Interviewer: A histidine on one of the target's strands meets three side chains from a nanobody's CDR2. That target is a LytTR family DNA-binding domain-containing protein from Pseudonocardia.

The target sequence is: MLPVEAAGRTRYVRREDVRFVEAHGDYVRLHLPGGSHLVRIPLSRLEEHWDPHRFVRVHRSFLLHLPAVRELRSDAGGGLLAHTDAGDVPVSRRHARDLRDQLLAAATAGALDGHRAPDGDGPGSDRGRP

The starting nanobody is: QVQLVETGGGLVQPGGSLKLSCAASGSTSGIDPMGWYRQAPGKQRELVATMISTGSTFSEDSVKGRFTISRDNAKNTVYLQMNSLKPEDTAVYYCNAFDDDDRDKKYWGQGTQVTVSS

The predicted pose of the binder on its target:
């Protein structure tokens, strides 16, 4: 849970619900399907702590949750956009290859884990989120 | 290299308005985000507003609802419309921009003075 302050109240956001993070100076905006939340923390600090949880830097101002990627598409200028159910994330040229490699690696690991899936959770668990 | 030039500062009475402009020139492809910081005498430089290429904006709470950041895509120019100005808004306002790949590459303008006084 990450505490966020808004108008004199503290709300709590689960890291796993965040689709991407958008930086503005010393502030970040956490994007979820239900809305966004502003937190005063440098993006580099979140990147460091959230790296083990499949969040990757894809732009100097964006941290992307890999499981949140629904598709990759080109923008009008030939740049790369990662689409999530909470919005689009621009991917800088230096990060594009690494993102593609990480998505491929995650898909390959998922396929291998699917063949070794826990025996107690058969087809029913596959109807949930991958 | 990117150069940032601010204009539009000045002296204004409380409740008044100003519009700041920041024109970016040079190697401007790959610049994201752009925005405004300010520094009052004896205080640290603070973020005022930013705009990311997706159109997403951020404004500091103390200026939210009064200041609006916008951009002219054709001119590589970012604006800060400042309404309902207060004496507490008195500061040097700096334009800022970042390279979208290189986290350490950032650019600052020279600053433009905004003074809100009776």
């Amino acid at each position: 849970m990450l505490p966020v302050e808004a108008a004199g109240r503290t709300r709590y956001v689960r890291r796993e619900d965040v689709r991407f993070v958008e930086a503005h100076g010393d502030y970040v905006r956490l994007h979820l399907p239900g809305g966004s939340h502003l937190v005063r923390i440098p993006l580099s600090r979140l990147e460091e702590h959230w790296d083990p949880h499949r969040f990757v830097r894809v732009h100097r101002s964006f941290l992307l949750h890999l499981p949140a990627v629904r598709e990759l598409r080109s923008d009008a200028g030939g740049g790369l956009l990662a689409h999530t159910d909470a919005g689009d994330v621009p991917v800088s040229r230096r990060h594009a290859r690494d993102l593609r490699d990480q998505l491929l690696a995650a898909a390959t690991a998922g396929a291998l884990d699917g063949h070794r899936a826990p025996d107690g959770d058969g087809p029913g668990s596959d109807r949930g989120r991958p | 290299q990117v150069q940032l030039v601010e204009t539009g500062g000045g002296l204004v009475q409380p409740g008044g308005s100003l519009k700041l402009s920041c024109a970016a020139s040079g190697s401007t492809s790959g610049i994201d985000p752009m925005g405004w910081y300010r520094q009052a005498p004896g205080k640290q430089r603070e973020l005022v507003a930013t705009m990311i290429s997706t159109g997403s904006t951020f404004s500091e709470d103390s200026v939210k609802g009064r200041f609006t950041i916008s951009r002219d895509n054709a001119k590589n120019t970012v604006y800060l419309q400042m309404n309902s100005l207060k004496p507490e808004d008195t500061a040097v306002y700096y334009c800022n921009a970042f390279d979208d790949d290189d986290r350490d590459k950032k650019y600052w303008g020279q600053g433009t003075q905004v003074t809100v006084s009776s």

How should I read the swaps?

Designer: Every structure and outcome here is a computed prediction, with no experimental confirmation. Each swap is made in the binder and judged against the parent sequence, meaning the best design so far. Numbering runs sequentially along each chain, not by an antibody scheme, which makes that histidine His24.

Interviewer: Rate serine 56 to tyrosine, in CDR2, as positive, negative or null for affinity.

Designer: Strongly positive, by prediction. Serine hydrogen-bonds to target Glu22. Tyrosine lies against target Phe20, Glu22, His31 and Phe62 and hydrogen-bonds to the Asp88 backbone. Covering this partly aromatic patch probably outweighs binder Ile52 losing touch with Glu22. This design becomes the parent sequence.

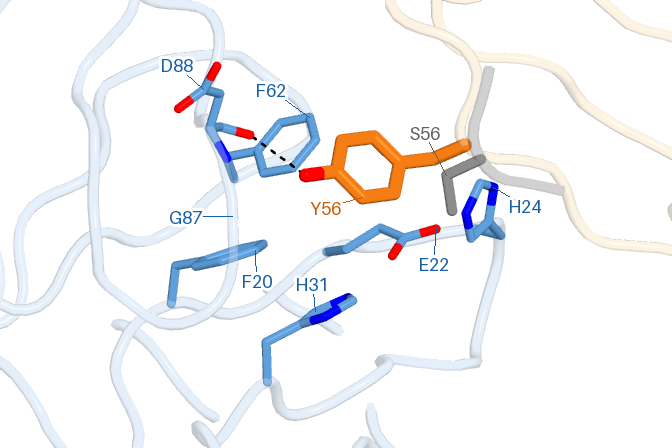
Serine 56 to tyrosine, with the old side chain gray, the new one orange, and target residues including Phe20, Glu22, His31 and Phe62 blue. Each close-up shows one of several predicted models, with close polar atoms joined by dashes; a bond that most other predictions lack is treated as absent in the text.

Interviewer: Should I prioritize serine 53 to arginine, also in CDR2?

Designer: No particular reason; predicted binding is about the same. Serine has no lasting contact, and arginine only grazes target His59, Asp75, Pro90 and Val91, apparently too lightly to matter. Serine stays.

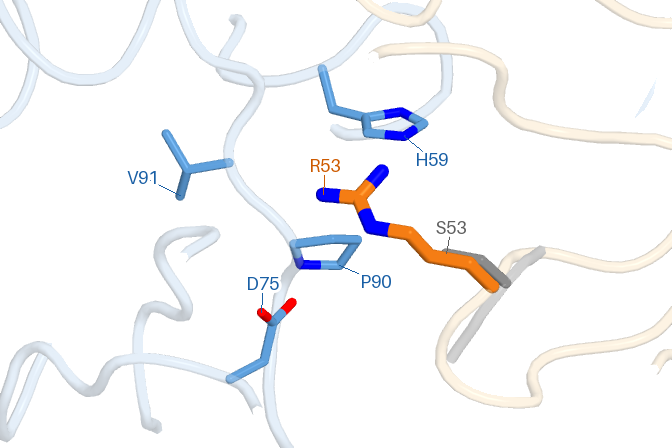
Serine 53 to arginine, with target His59, Asp75, Pro90 and Val91.

Interviewer: If we change tyrosine 56 to asparagine, do we lose affinity?

Designer: Yes, predicted affinity falls. Asparagine touches and hydrogen-bonds to target Glu22 but gives up the tyrosine's other partners, and binder Asp101 loses a backbone hydrogen bond with target Arg94. A small amide seems unable to span the patch, so tyrosine stays.

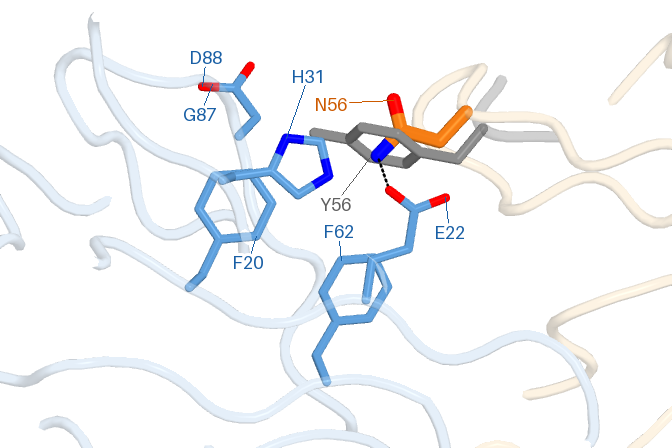
Tyrosine 56 to asparagine, with target Phe20, Glu22, His31, Phe62 and Asp88.

Interviewer: Does phenylalanine 98 to valine, in CDR3, reduce binding?

Designer: Yes, predicted binding drops sharply. The ring rests against target Arg60, and aromatic faces generally pair well with arginine. Valine may be too short to do that, but this design has no reliably modelled placement, so its contacts are unknown. Phenylalanine stays.

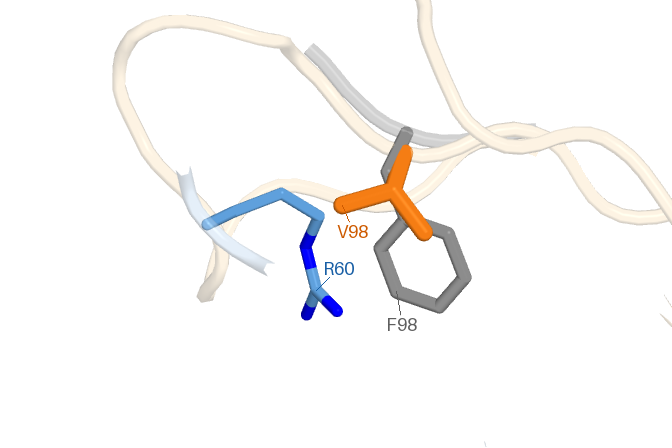
Phenylalanine 98 to valine, overlaid on the parent's pose, with target Arg60.

Interviewer: Quick check on phenylalanine 58 to arginine, in CDR2: gain, loss or wash?

Designer: A large predicted loss. Phenylalanine sits against target His24, Tyr27 and Leu38, while arginine keeps only His24. Binder Thr50 and Ile52 also lose His24, and binder Thr57 loses its backbone hydrogen bond to target Arg29. Although binder Asp101 gains a bond to target His95, a flexible, charged chain seems a poor replacement for the ring.

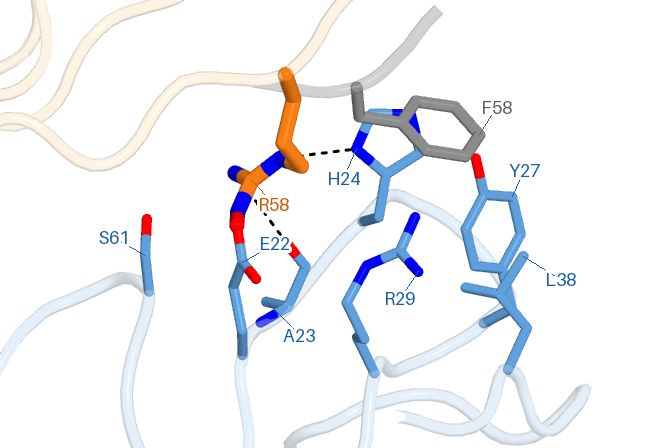
Phenylalanine 58 to arginine, with target His24, Tyr27, Arg29 and Leu38.

Interviewer: How do you rate threonine 54 to isoleucine, in CDR2: positive, negative or null?

Designer: Positive, in the prediction. Threonine touches only target Pro90, whereas isoleucine also reaches Leu81 and Asp88, plausibly burying more nonpolar surface. Binder Asp101 trades a backbone hydrogen bond with target Arg94 for a bond to His95. Isoleucine joins the parent sequence.

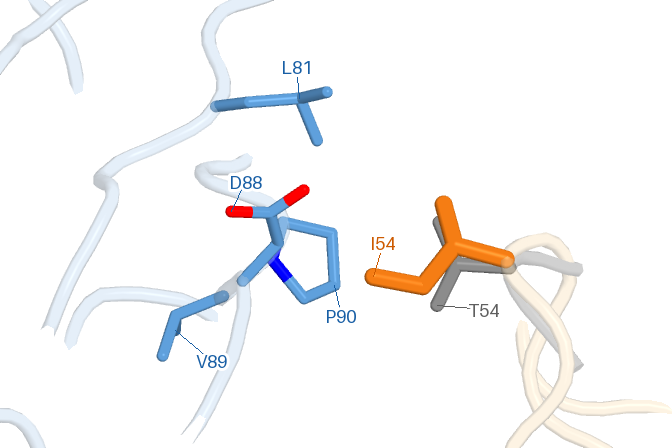
Threonine 54 to isoleucine, with target Leu81, Asp88, Val89 and Pro90.

Interviewer: Does arginine 103 to leucine, in CDR3, deserve priority?

Designer: Not especially; computed binding hardly moves. In this parent, arginine forms a salt bridge with target Glu47 but also lies against the similarly charged Arg57. Leucine touches target Arg60 instead, and binder Asp99 gains a backbone hydrogen bond to that residue. The gains and losses may cancel, and arginine stays.

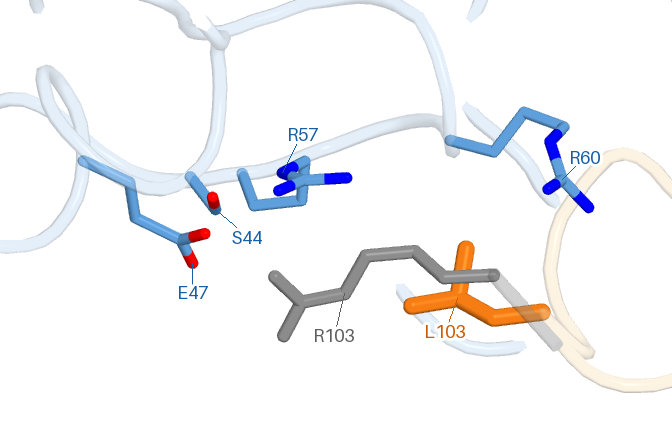
Arginine 103 to leucine, with target Ser44, Glu47, Arg57 and Arg60.

Interviewer: If we make phenylalanine 58 to leucine, do we lose affinity?

Designer: Yes, it is expected to fall. Leucine still touches target His24, Tyr27 and Leu38, so the partners alone don't explain it; perhaps a flat ring fits them better. Elsewhere, binder Thr50 and Asp101 lose hydrogen bonds, though new contacts include a salt bridge from Asp101 to target Arg94. Phenylalanine stays.

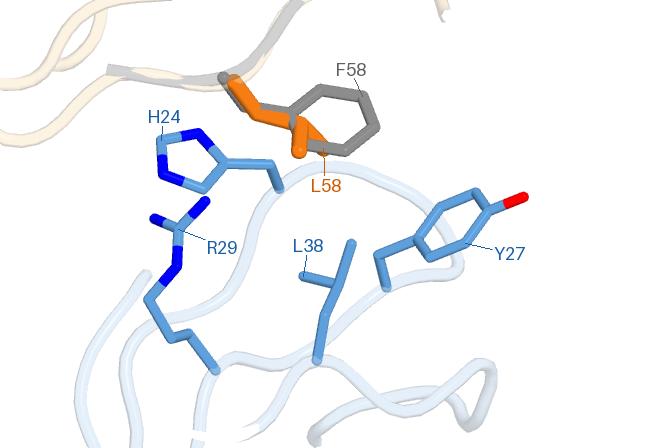
Phenylalanine 58 to leucine, with target His24, Tyr27, Arg29 and Leu38.

Interviewer: Does isoleucine 54 to valine reduce binding?

Designer: Yes, it reduces modelled binding. Valine, one carbon smaller, keeps target Pro90 but loses Leu81 and Asp88. That leaves the same contact threonine has, which suggests this position needs reach as well as nonpolar character. Isoleucine stays.

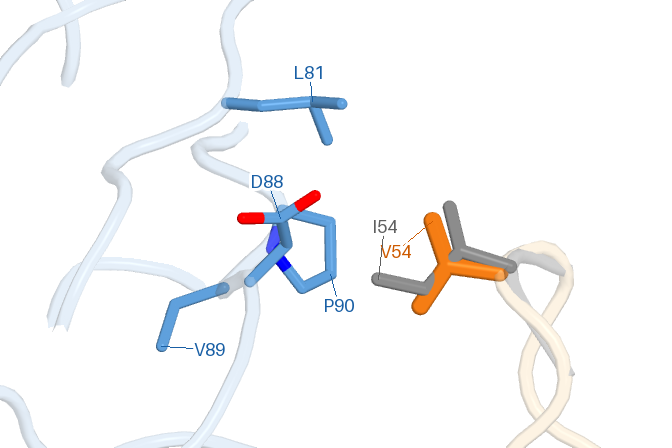
Isoleucine 54 to valine, with target Leu81, Asp88, Val89 and Pro90.

Interviewer: Threonine 50 to glutamine, in CDR2: gain, loss or wash?

Designer: A predicted gain. Both residues hydrogen-bond to target His24, but the longer glutamine also rests against it, and binder Leu47, in the framework, now touches it too. Enclosing the histidine more fully while keeping the polar bond is the likely benefit. Glutamine enters the parent sequence.

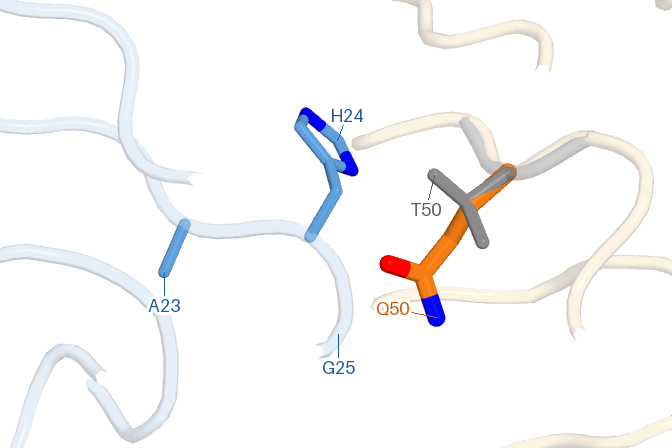
Threonine 50 to glutamine, with target Ala23, His24 and Gly25.

Interviewer: Rate aspartate 101 to lysine, in CDR3, for affinity.

Designer: Strongly negative, as computed. Aspartate lies against target Ser92 and Arg94, where a helix carries both Arg93 and Arg94. Lysine would bring positive charge to an already positive stretch. Repulsion is only an inference, because the prediction cannot place this design with confidence. Aspartate stays.

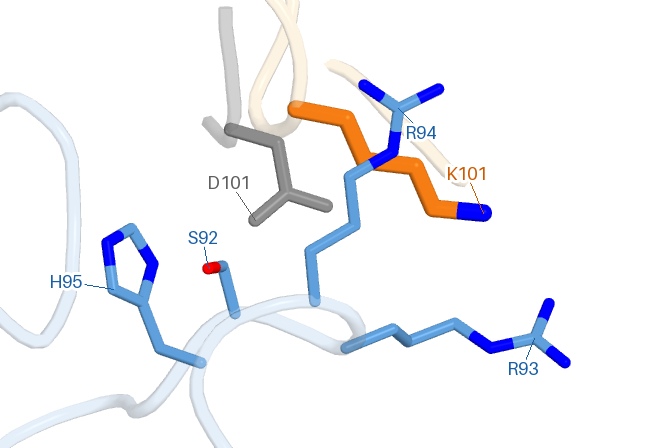
Aspartate 101 to lysine, overlaid on the parent's pose, with target Ser92, Arg93, Arg94 and His95.

Interviewer: Should I prioritize tyrosine 56 to serine, which restores the starting residue?

Designer: No, deprioritize it; predicted binding falls steeply. Serine offers just its hydrogen bond to target Glu22, and binder Ile54 loses target Leu81 and Asp88. The tyrosine therefore seems to support its neighbor as well as cover its own patch, and it stays.

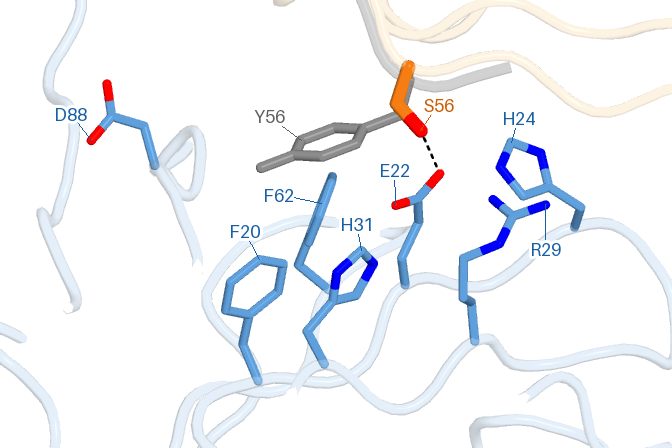
Tyrosine 56 to serine, with target Phe20, Glu22, His31, Phe62 and Asp88.

Interviewer: Do we lose affinity with isoleucine 54 to leucine?

Designer: Yes, modelled affinity falls. Leucine keeps target Leu81, Asp88 and Pro90 and even adds Val89, so the contacts don't account for the loss. Isoleucine branches closer to the backbone, which may suit this space better. It remains in the parent sequence.

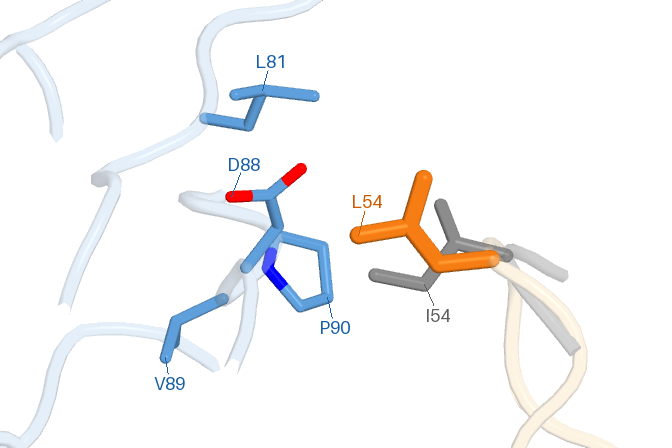
Isoleucine 54 to leucine, with target Leu81, Asp88, Val89 and Pro90.

Interviewer: Does proline 33 to isoleucine, in CDR1, reduce binding?

Designer: Yes, greatly, in the prediction. Isoleucine keeps proline's contact with target Arg60 and adds His59. However, binder Asp100 loses its backbone-to-backbone hydrogen bond with Arg60, and binder Asp101 shifts from target Arg94 to Arg93. The compact proline may help CDR3 seat itself, and it stays.

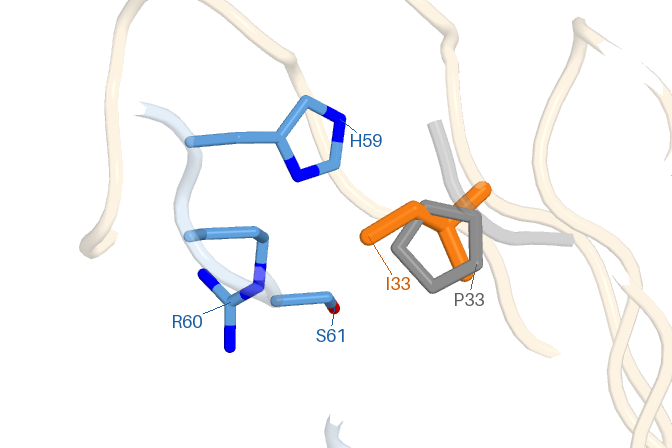
Proline 33 to isoleucine, with target His59, Arg60 and Ser61.

Interviewer: Quick check on aspartate 32 to glutamate, in CDR1: gain, loss or wash?

Designer: A large computed loss. Both acids touch and hydrogen-bond to target His59. With glutamate, though, binder Asp100 loses His59 and its backbone bond with target Arg60, and binder Ile54 loses target Asp88. The extra carbon may preserve the local bond by pushing nearby loops away. Aspartate stays.

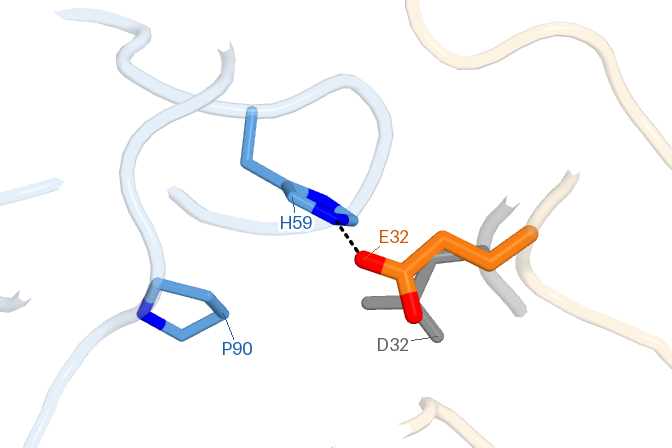
Aspartate 32 to glutamate, with target His59 and Pro90.

Interviewer: Is phenylalanine 58 to valine positive, negative or null?

Designer: Strongly negative, by prediction. No dependable arrangement of the complex emerges, so I can't describe the new contacts. Valine is probably too small to bridge target His24, Tyr27 and Leu38, which fits leucine's milder loss. Phenylalanine stays.

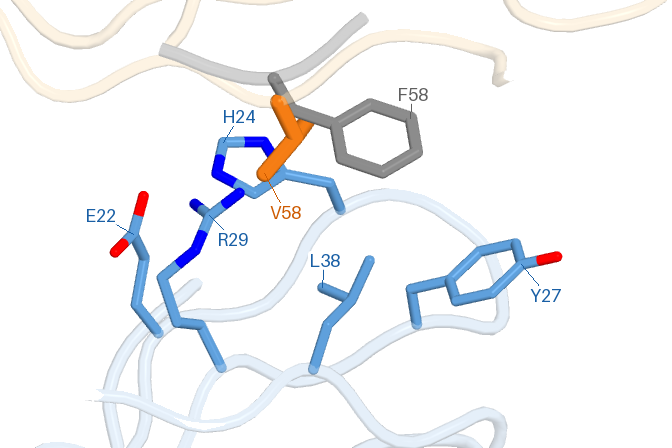
Phenylalanine 58 to valine, overlaid on the parent's pose, with target His24, Tyr27 and Leu38.

Interviewer: Should I prioritize arginine 103 to methionine?

Designer: No particular reason; expected binding is about unchanged. In this parent, arginine merely sits near the positive charge of target Arg57. Methionine removes that pairing and touches target Arg60. As with leucine, the position appears tolerant, and arginine stays.

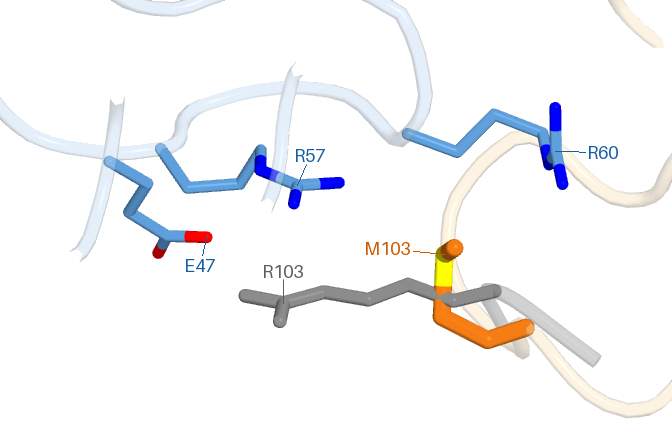
Arginine 103 to methionine, with target Glu47, Arg57 and Arg60.

Interviewer: Which design comes out best overall?

Designer: The one combining threonine 50 to glutamine, threonine 54 to isoleucine and serine 56 to tyrosine, all in CDR2. Its interface is confidently modelled, and it is predicted to bind far better than the starting nanobody.

Its sequence is: QVQLVETGGGLVQPGGSLKLSCAASGSTSGIDPMGWYRQAPGKQRELVAQMISIGYTFSEDSVKGRFTISRDNAKNTVYLQMNSLKPEDTAVYYCNAFDDDDRDKKYWGQGTQVTVSS

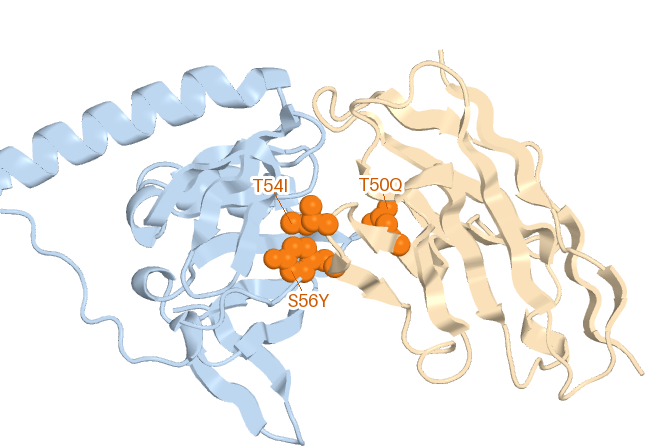
The whole final complex, with the target pale blue, the binder pale orange and the side chains that differ from the start as orange spheres.

Interviewer: So what does this target want from a binder?

Designer: The predictions favor two aromatic anchors in CDR2: Tyr56 across target Phe20, Glu22, His31 and Phe62, and Phe58 against target His24, Tyr27 and Leu38. Beside them, they favor a long hydrogen-bonding side chain, Gln50, at target His24, and the particular nonpolar shape of Ile54 at target Leu81, Asp88 and Pro90.

In the binder's other loops, they favor keeping the short acid Asp32 at target His59, Pro33 and the aromatic Phe98 at target Arg60, and the acidic Asp101 near target Arg94. The backbone bond between binder Asp100 and target Arg60 also looks worth protecting, since both unfavorable CDR1 swaps lose it. Binder positions 53 and 103 tolerate the swaps tried.

The predictions argue against shrinking the aromatic residues, placing positive charge at binder position 58 or 101, and assuming that a conservative swap is harmless. Glutamate at 32 and leucine at 54 or 58 all keep their local partners, yet each is predicted to bind less well.